# Side-chain changes in a minibinder for adenylyl-sulfate kinase

Our target is adenylyl-sulfate kinase from Actinomycetes.

Target sequence: MTLDALPMAFVAFTGPQASGKSTVAGALSEELRREGERVALVELDQIAEMALPSLPSWDTAARIFAMVAGAWARADLTCVIAEGISSQDEVSLLLDHVPPAAAMITVAMTTPFEAALPRAQADPTRGSSRDRDWLAERYREWSLEKARISADVLLDASQLSLDQCVRRLTADIQSARSLHT

Starting minibinder: EEPPEAYARYMSPEEREEFRKIYEELLREARAATPEERKEIVLRYFSYYESKGVSPSMLHEIIRFVRKSLRQ

Here is the predicted structure of the unmutated complex.
């Protein structure tokens, strides 16, 4: 069958806590649904919460997360958004489950620590990420890890509005799909 | 440094050479093909090299770099 079917888009969001990745991923999913797409938004934290307080390890949660995202990618959806990872090892784990025909887009948040900290501290639902020293260490780790990630899109949530981030990403998805059609 | 080699610097020498070979083969064939033909070429390369033990994650990365190169 040689249909000009819309290729499934698989969008992976990478970045540290308070970088805006969850907010942007959520807004992207809502915009795509508004445009008529069938979207699954898969969040690592929600997968991990299924087993708390007895979660054996975050690595276990990440493996299950990748399996879940891959299963949705095979379930007649037009887009899967996987959010909550922050390392190339986690990107590779996801990619091992992504169908060959999928248009893959990897997003890396480049929001600087000094913009992220006030955002985290203004959110009463956050825990450790509200602590300056804890968050600074996560951003130091991210600065090293980001160099290993082959991102298609770099987003600084302090420089772009939420609408601008979503418009950028919808355009990037269209571009990635063009190669596959 | 080319986009595939920038990524490959985090790989073993053996992995980098394998990545480079598949990337160059796929890019050459994809450039010679229409956009419609490229989907089948990508799927054929994925199936073939996966059967040879290349990880799906490496194959997805190769395809991403080919896509970027075709846009330039």
């Amino acid at each position: 069958m040689t249909l000009d079917a819309l290729p499934m888009a698989f969008v992976a969001f990478t970045g540290p806590q308070a970088s805006g990745k969850s907010t942007v991923a959520g807004a992207l999913s809502e915009e795509l649904r508004r445009e008529g797409e069938r979207v699954a938004l898969v969040e690592l934290d929600q997968i991990a919460e299924m087993a708390l307080p007895s979660l054996p390890s975050w690595d276990t949660a990440a493996r299950i997360f990748a399996m879940v995202a891959g299963a949705w990618a095979r379930a007649d959806l037009t887009c899967v958004i996987a959010e909550g990872i922050s390392s190339q090892d986690e990107v590779s784990l996801l990619l091992d489950h992504v169908p060959p025909a999928a248009a893959m887009i990897t997003v890396a948040m480049t929001t600087p620590f000094e913009a992220a900290l006030p955002r985290a501290q203004a959110d009463p639902t956050r825990g450790s990420s509200r602590d300056r020293d804890w968050l600074a260490e996560r951003y130091r780790e991210w600065s090293l890890e980001k160099a290993r990630i082959s991102a298609d899109v770099l987003l600084d949530a302090s420089q772009l509005s939420l609408d601008q981030c979503v418009r950028r990403l919808t355009a990037d998805i269209q571009s990635a799909r063009s190669l596959h059609t | 440094e080319e986009p595939p080699e920038a990524y490959a610097r985090y790989m073993s020498p053996e992995e980098r050479e394998e990545f480079r070979k598949i990337y160059e083969e796929l890019l050459r064939e994809a450039r010679a093909a229409t956009p419609e033909e490229r989907k089948e070429i990508v799927l054929r390369y994925f199936s073939y090299y996966e059967s040879k033990g290349v990880s799906p994650s490496m194959l997805h990365e190769i395809i991403r770099f080919v896509r970027k190169s075709l846009r330039q």

Every structure and every effect of a change is predicted by computation, not measured.

## P35Y/E61H/R71Y

We begin with the binder's Pro35, which grazes the target's Leu179 and Thr181, Glu61, which rests against Leu95, and Arg71, which brushes Ser175. The predicted effect is negative, so the starting design remains our template. The mutant cannot be placed reliably, and we cannot say which new ring is responsible.

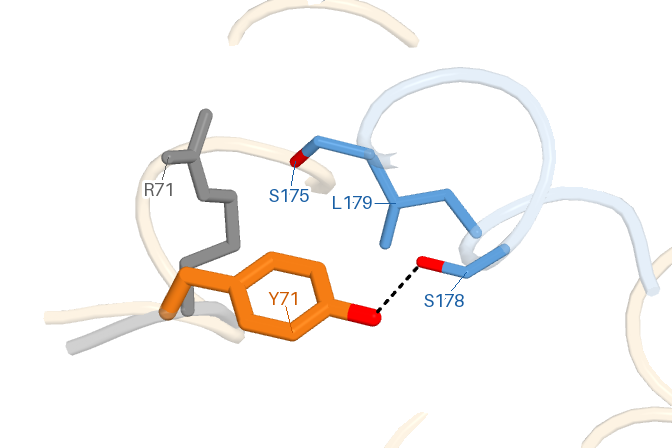
R71Y beside Ser175, Ser178 and Leu179, with the old side chain gray, the new one orange and these target residues blue. Each close-up shows one of several predicted models, with close polar atoms joined by dashes; the description keeps to bonds found in a majority of the models.

## P4L/V42I/I63V/K68R

Pro4 and Val42 have no lasting contact with the target. On helix 4, Ile63 grazes the target's Leu179, and Lys68 forms a salt bridge with Asp152. This mutant ranks far better and becomes the template.

Arg68 now hydrogen-bonds to the target's Ser150, and Ile42 just reaches Pro100 and His180. Leu4 and Val63 make no steady contact, and the binder's Tyr10 loses a hydrogen bond. Arginine's longer reach and extra donors may suit this polar loop, but no change is tested alone.

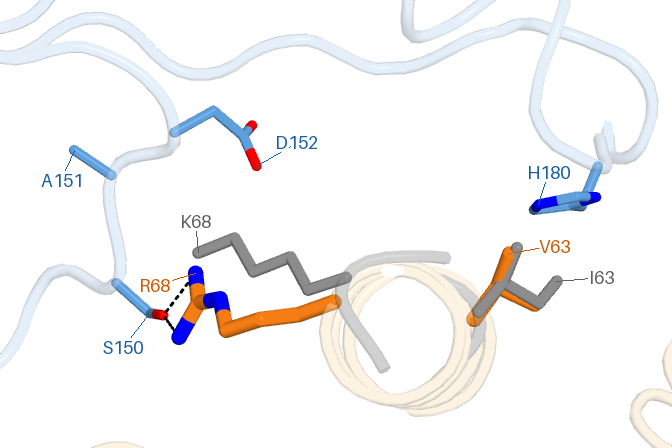
K68R and I63V with the target's Ser150, Ala151, Asp152 and His180.

## A6I

Ala6, on helix 1, has no regular partner on the target. With isoleucine here, the design ranks worse. Ile6 brushes the target's Ala147, while the binder's Arg68 loses its hydrogen bond to Ser150, possibly a poor trade.

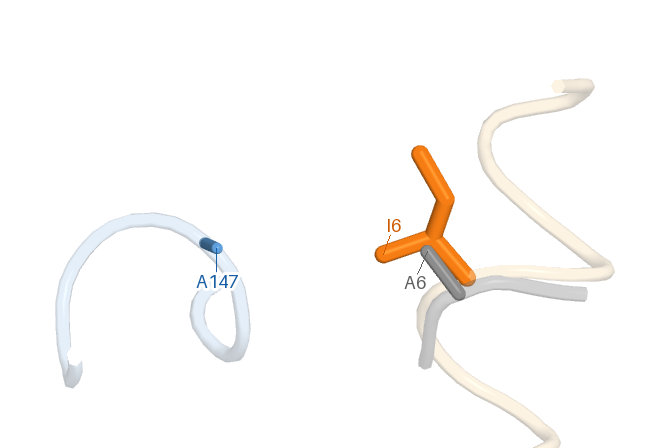
A6I with the target's Ala147.

## R20L

Arg20 sits on helix 2, away from the interface. The predicted effect is positive, and we carry Leu20 forward. It makes no contact itself, yet the binder's Arg64 and Arg68 gain hydrogen bonds to the target backbone at Ile149 and Ser150, respectively. The benefit is presumably indirect, perhaps through the way the binder's helices settle together.

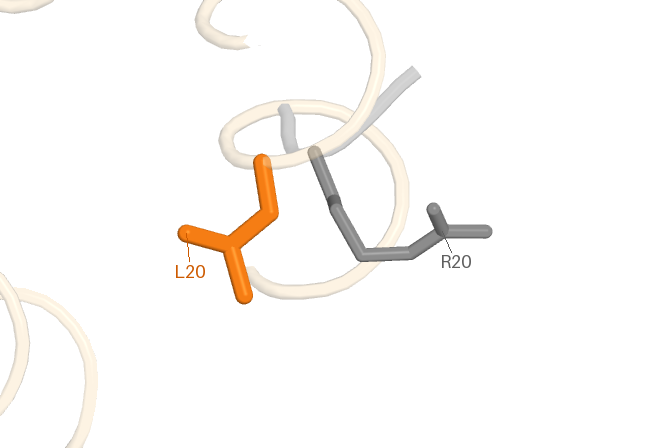
R20L, with no target residue close enough to draw.

## K39L

Lys39, on helix 3, holds no steady contact with the target in this template. Leucine ranks far worse, leaving no dependable model of the complex. The contacts do not explain this, and lysine stays.

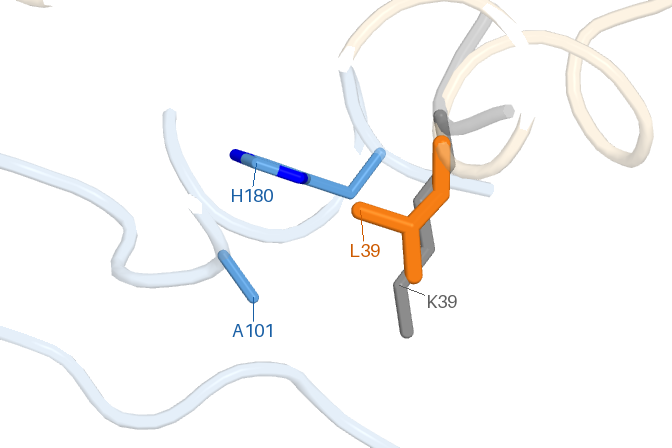
K39L with the target's Ala101 and His180.

## R38L/I42V/L43A/F46Y

Now look along helix 3. Arg38 skims the target's Leu179, His180 and Thr181, and Ile42 leans on Leu179. The binder's Leu43 covers the target's Pro100 and Ala101, with Phe46 also against that proline.

The predicted effect is strongly negative, and the binder's placement becomes uncertain. Trimming Leu43 and Ile42 plausibly strips away hydrophobic packing, although the other changes may contribute.

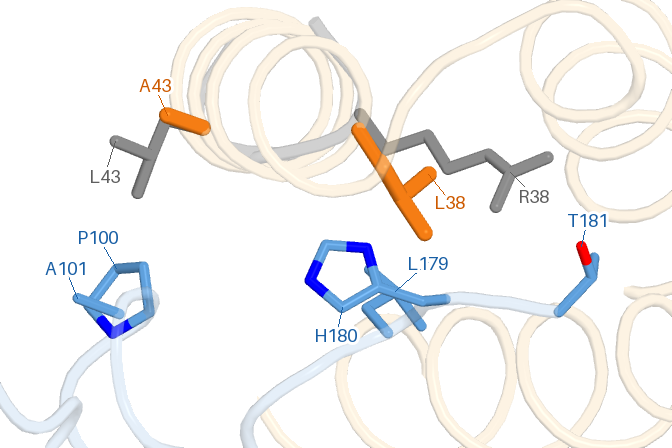
L43A and R38L, laid onto the template's pose, with the target's Pro100, Ala101, Leu179, His180 and Thr181.

## I42L/F46H/R64K

Ile42 meets the target's Leu179, and Phe46 its Pro100. Arg64, on helix 4, hydrogen-bonds to the target backbone at Ile149 and Ser150 and forms a salt bridge with Asp152. The combination ranks far worse.

Leu42 and His46 keep the same partners. Lys64 retains the salt bridge and the Ser150 bond and reaches the target's Thr106, but lets go of Ile149; the binder's Arg68 also loses its bond to the Ser150 backbone. Lysine may span this loop less well than arginine's broad guanidinium group, or histidine may be too polar a cover for proline.

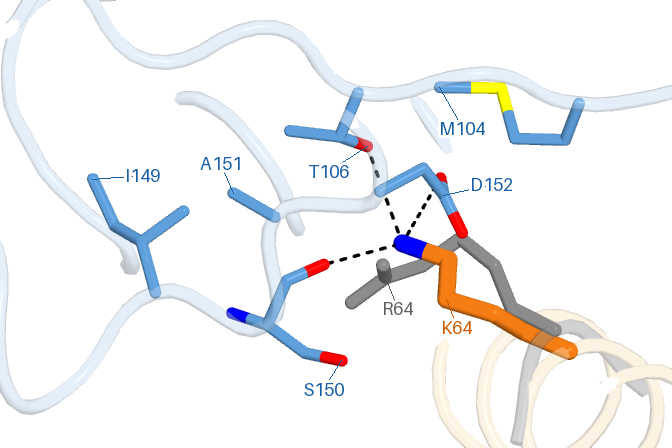
R64K with the target's Met104, Thr106, Ile149, Ser150, Ala151 and Asp152.

## Y7R/F46A/R64F

Tyr7 lies against the target's Ser150, Phe46 against Pro100, and Arg64 bonds to Ile149, Ser150 and Asp152. Here the predicted effect is large and negative, and no trustworthy arrangement emerges. Phenylalanine cannot supply arginine's charge or hydrogen bonds, and alanine offers the proline little surface; either could matter, as could the new Arg7.

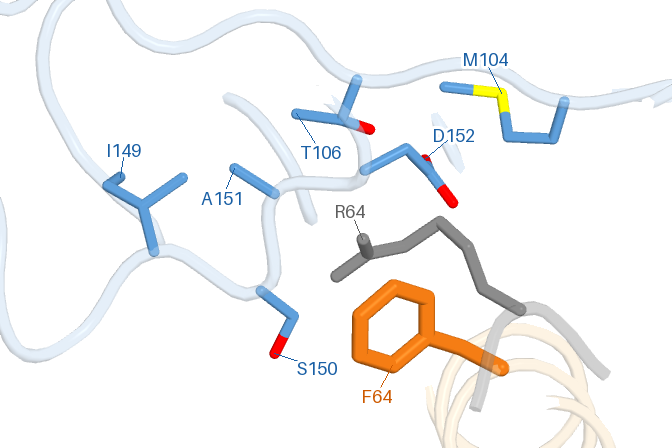
R64F with the target's Met104, Thr106, Ile149, Ser150, Ala151 and Asp152.

## S57E

Ser57, early in helix 4, nestles against the target's Ser92 and Leu95 and hydrogen-bonds to Asp96 through both backbone and side chain. This single change ranks far worse, with no reliable docking. Glutamate is probably too long for the spot, and it would bring a negative charge up to Asp96.

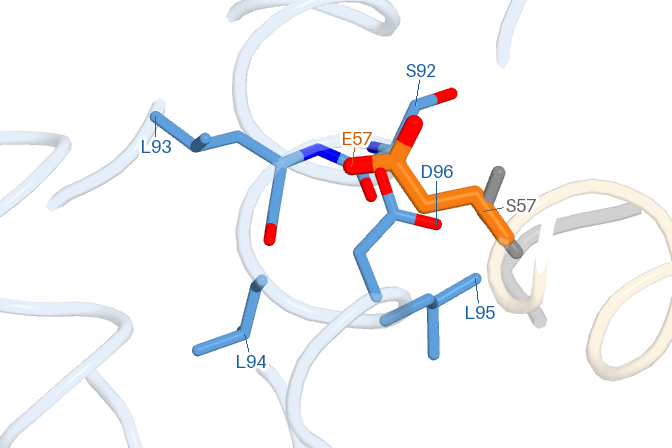
S57E, laid onto the template's pose, with the target's Ser92, Leu93, Leu94, Leu95 and Asp96.

## F65N

Phe65, also on helix 4, makes only glancing contact with the target's Ser150. Asparagine has a strongly negative predicted effect, and the complex becomes ill-defined. So light a contact hardly explains that; the ring may instead support the binder's own fold.

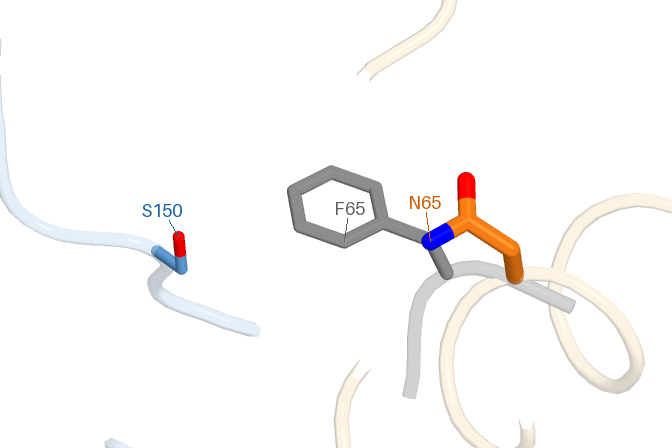
F65N with the target's Ser150.

## Y7E/L43F/R67D

Tyr7 touches the target's Ser150, and Leu43 its Pro100 and Ala101. Arg67, on helix 4, hydrogen-bonds to the target's Met104 backbone, pairs with Asp152 and lies along Ala176 and Leu179.

The mutant ranks far worse and cannot be positioned with confidence. Repulsion between the new Asp67 and the target's Asp152 is a likely contributor, though we cannot separate it from the other changes.

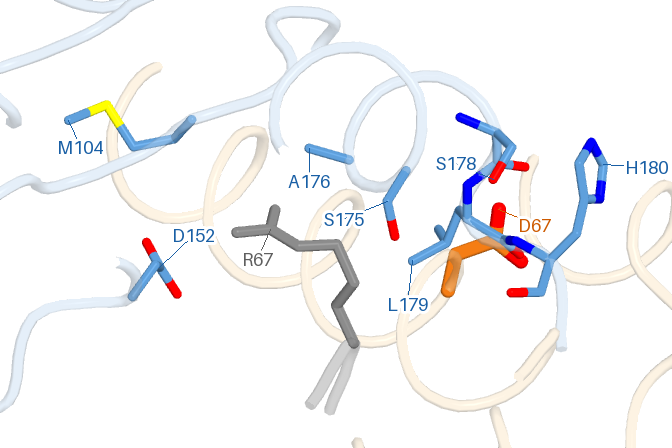
R67D, laid onto the template's pose, with the target's Met104, Asp152, Ser175, Ala176, Ser178, Leu179 and His180.

## P35Y/E50Y/P56H/R67F

In this template, Pro35 rests on the target's His180, Glu50 grazes Pro100, Pro56 sits against Asp96, and Arg67 links Met104 and Asp152. We get a sharply negative predicted effect and no convincing complex. Losing Arg67's polar bonds may be responsible, but replacing the prolines with bulky rings could also disturb the binder's helices.

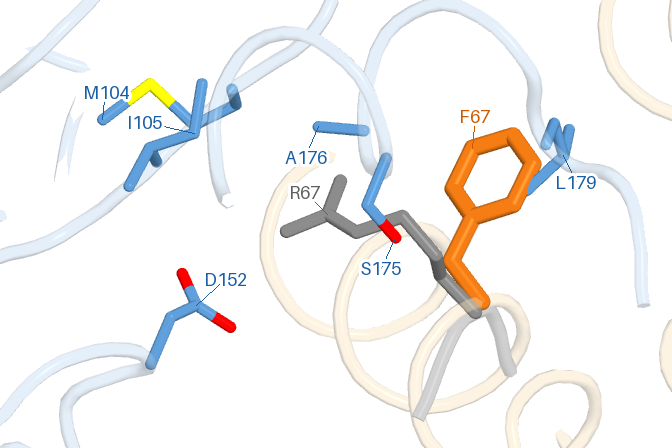
R67F, laid onto the template's pose, with the target's Met104, Ile105, Asp152, Ser175, Ala176 and Leu179.

## A6I/E36G/R71A

Neither Ala6 nor Glu36, on helix 3, engages the target steadily, and Arg71 only brushes its Ser175. This mutant ranks better and takes over as the template.

Ile6 now grazes the target's Ala147, Gly36 grazes Thr181, and Ala71 has no steady partner. These faint contacts explain little. Since A6I alone ranks worse on an earlier template, the gain may come from its companions or from the altered background.

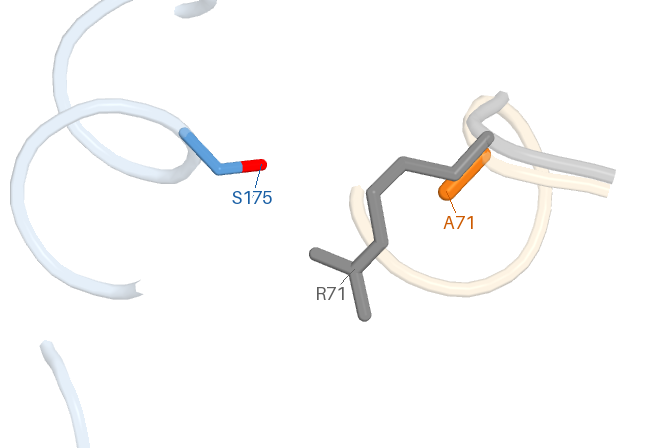
R71A with the target's Ser175.

## R67K

Arg67 still contacts the target's Met104, Asp152, Ala176 and Leu179. With lysine, the predicted effect is negative. Lys67 keeps only Leu179, and the binder's Arg38, Lys39 and Ile42 lose their packing against Leu179 and His180. Charge alone seems insufficient; arginine's forked tip is probably what reaches backbone and carboxylate together.

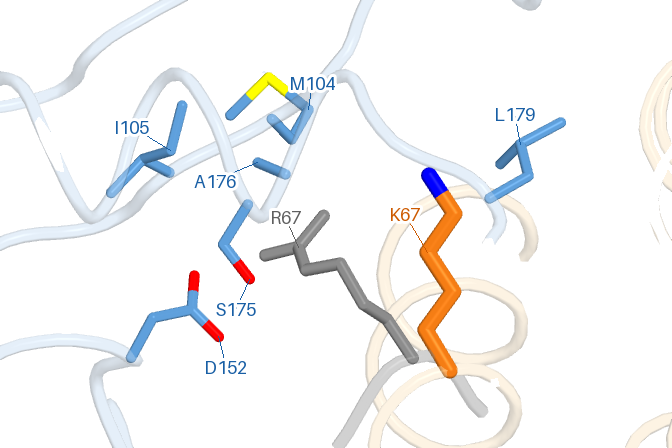
R67K with the target's Met104, Ile105, Asp152, Ser175, Ala176 and Leu179.

## V66A

Val66, on helix 4, has no persistent target contact. Shortening it gives a design that ranks worse. Neighbouring Arg67 trades its hydrogen bond to the target's Met104 for bonds to Ala102 and His180, while the binder's Arg38 and Ile42 come off Leu179. Valine may help hold the helices in register.

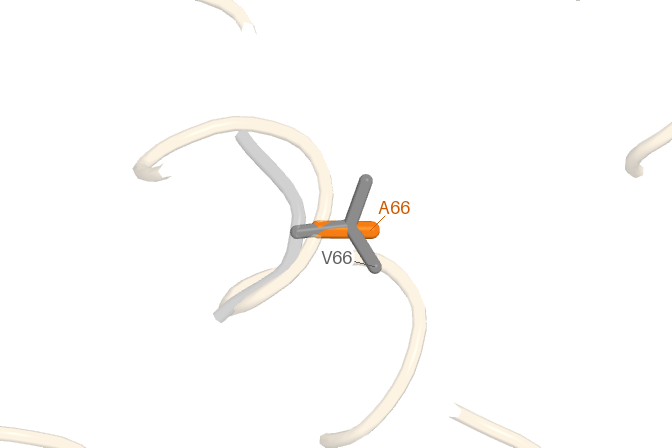
V66A, with no target residue close enough to draw.

## Y7F

Tyr7 now lightly touches the target's Gln88, Arg148, Ile149 and Ser150. Removing its hydroxyl is about neutral in the prediction, so the template stands. Phe7 settles against Ser150, and the binder's Glu61 and Arg67 gain hydrogen bonds to Gln88 and His180, but helix 3 loses packing against Leu179 and His180. Gains and losses may cancel.

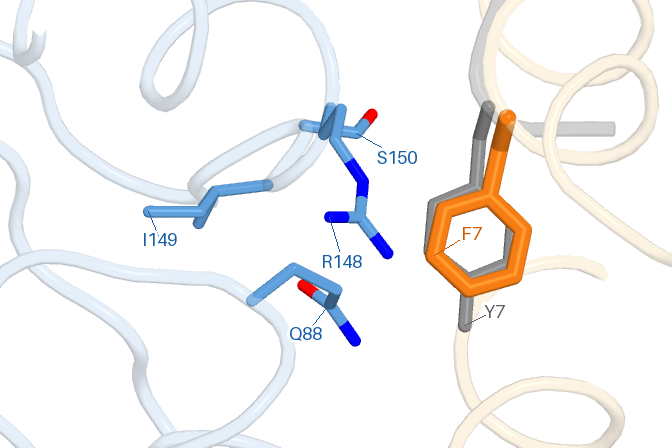
Y7F with the target's Gln88, Arg148, Ile149 and Ser150.

## What this target wants

The best design carries P4L/A6I/R20L/E36G/V42I/I63V/K68R/R71A and ranks far better than the start.

Its sequence: EEPLEIYARYMSPEEREEFLKIYEELLREARAATPGERKEIILRYFSYYESKGVSPSMLHEIVRFVRRSLAQ

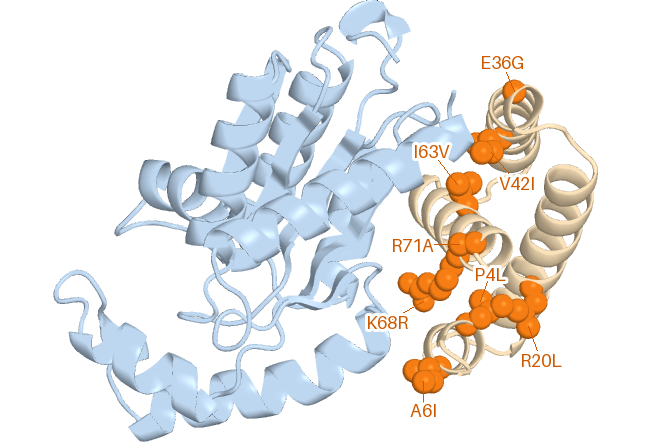
The final complex, target pale blue and binder pale orange, with side chains that differ from the start as orange spheres.

The predictions favor arginines at binder positions 64, 67 and 68, all pairing with the target's Asp152 while hydrogen-bonding to nearby backbone. The case for arginine over lysine is cleanest at 67, where the change is tested alone. Earlier in helix 4, they favor a small hydrogen-bonding residue, Ser57, against the target's Asp96.

Around the target's Pro100, the favored design places hydrophobic Leu43 and Phe46, along with His60, which is never varied. The binder's Arg38, Lys39 and Ile42 cover the target's Leu179 and His180.

The predictions argue against acidic side chains facing Asp96 or Asp152 and, less directly, against shrinking the cover over Pro100. They also favor keeping the binder's Lys39, Phe65 and Val66: a residue with little visible target contact is not necessarily free to change.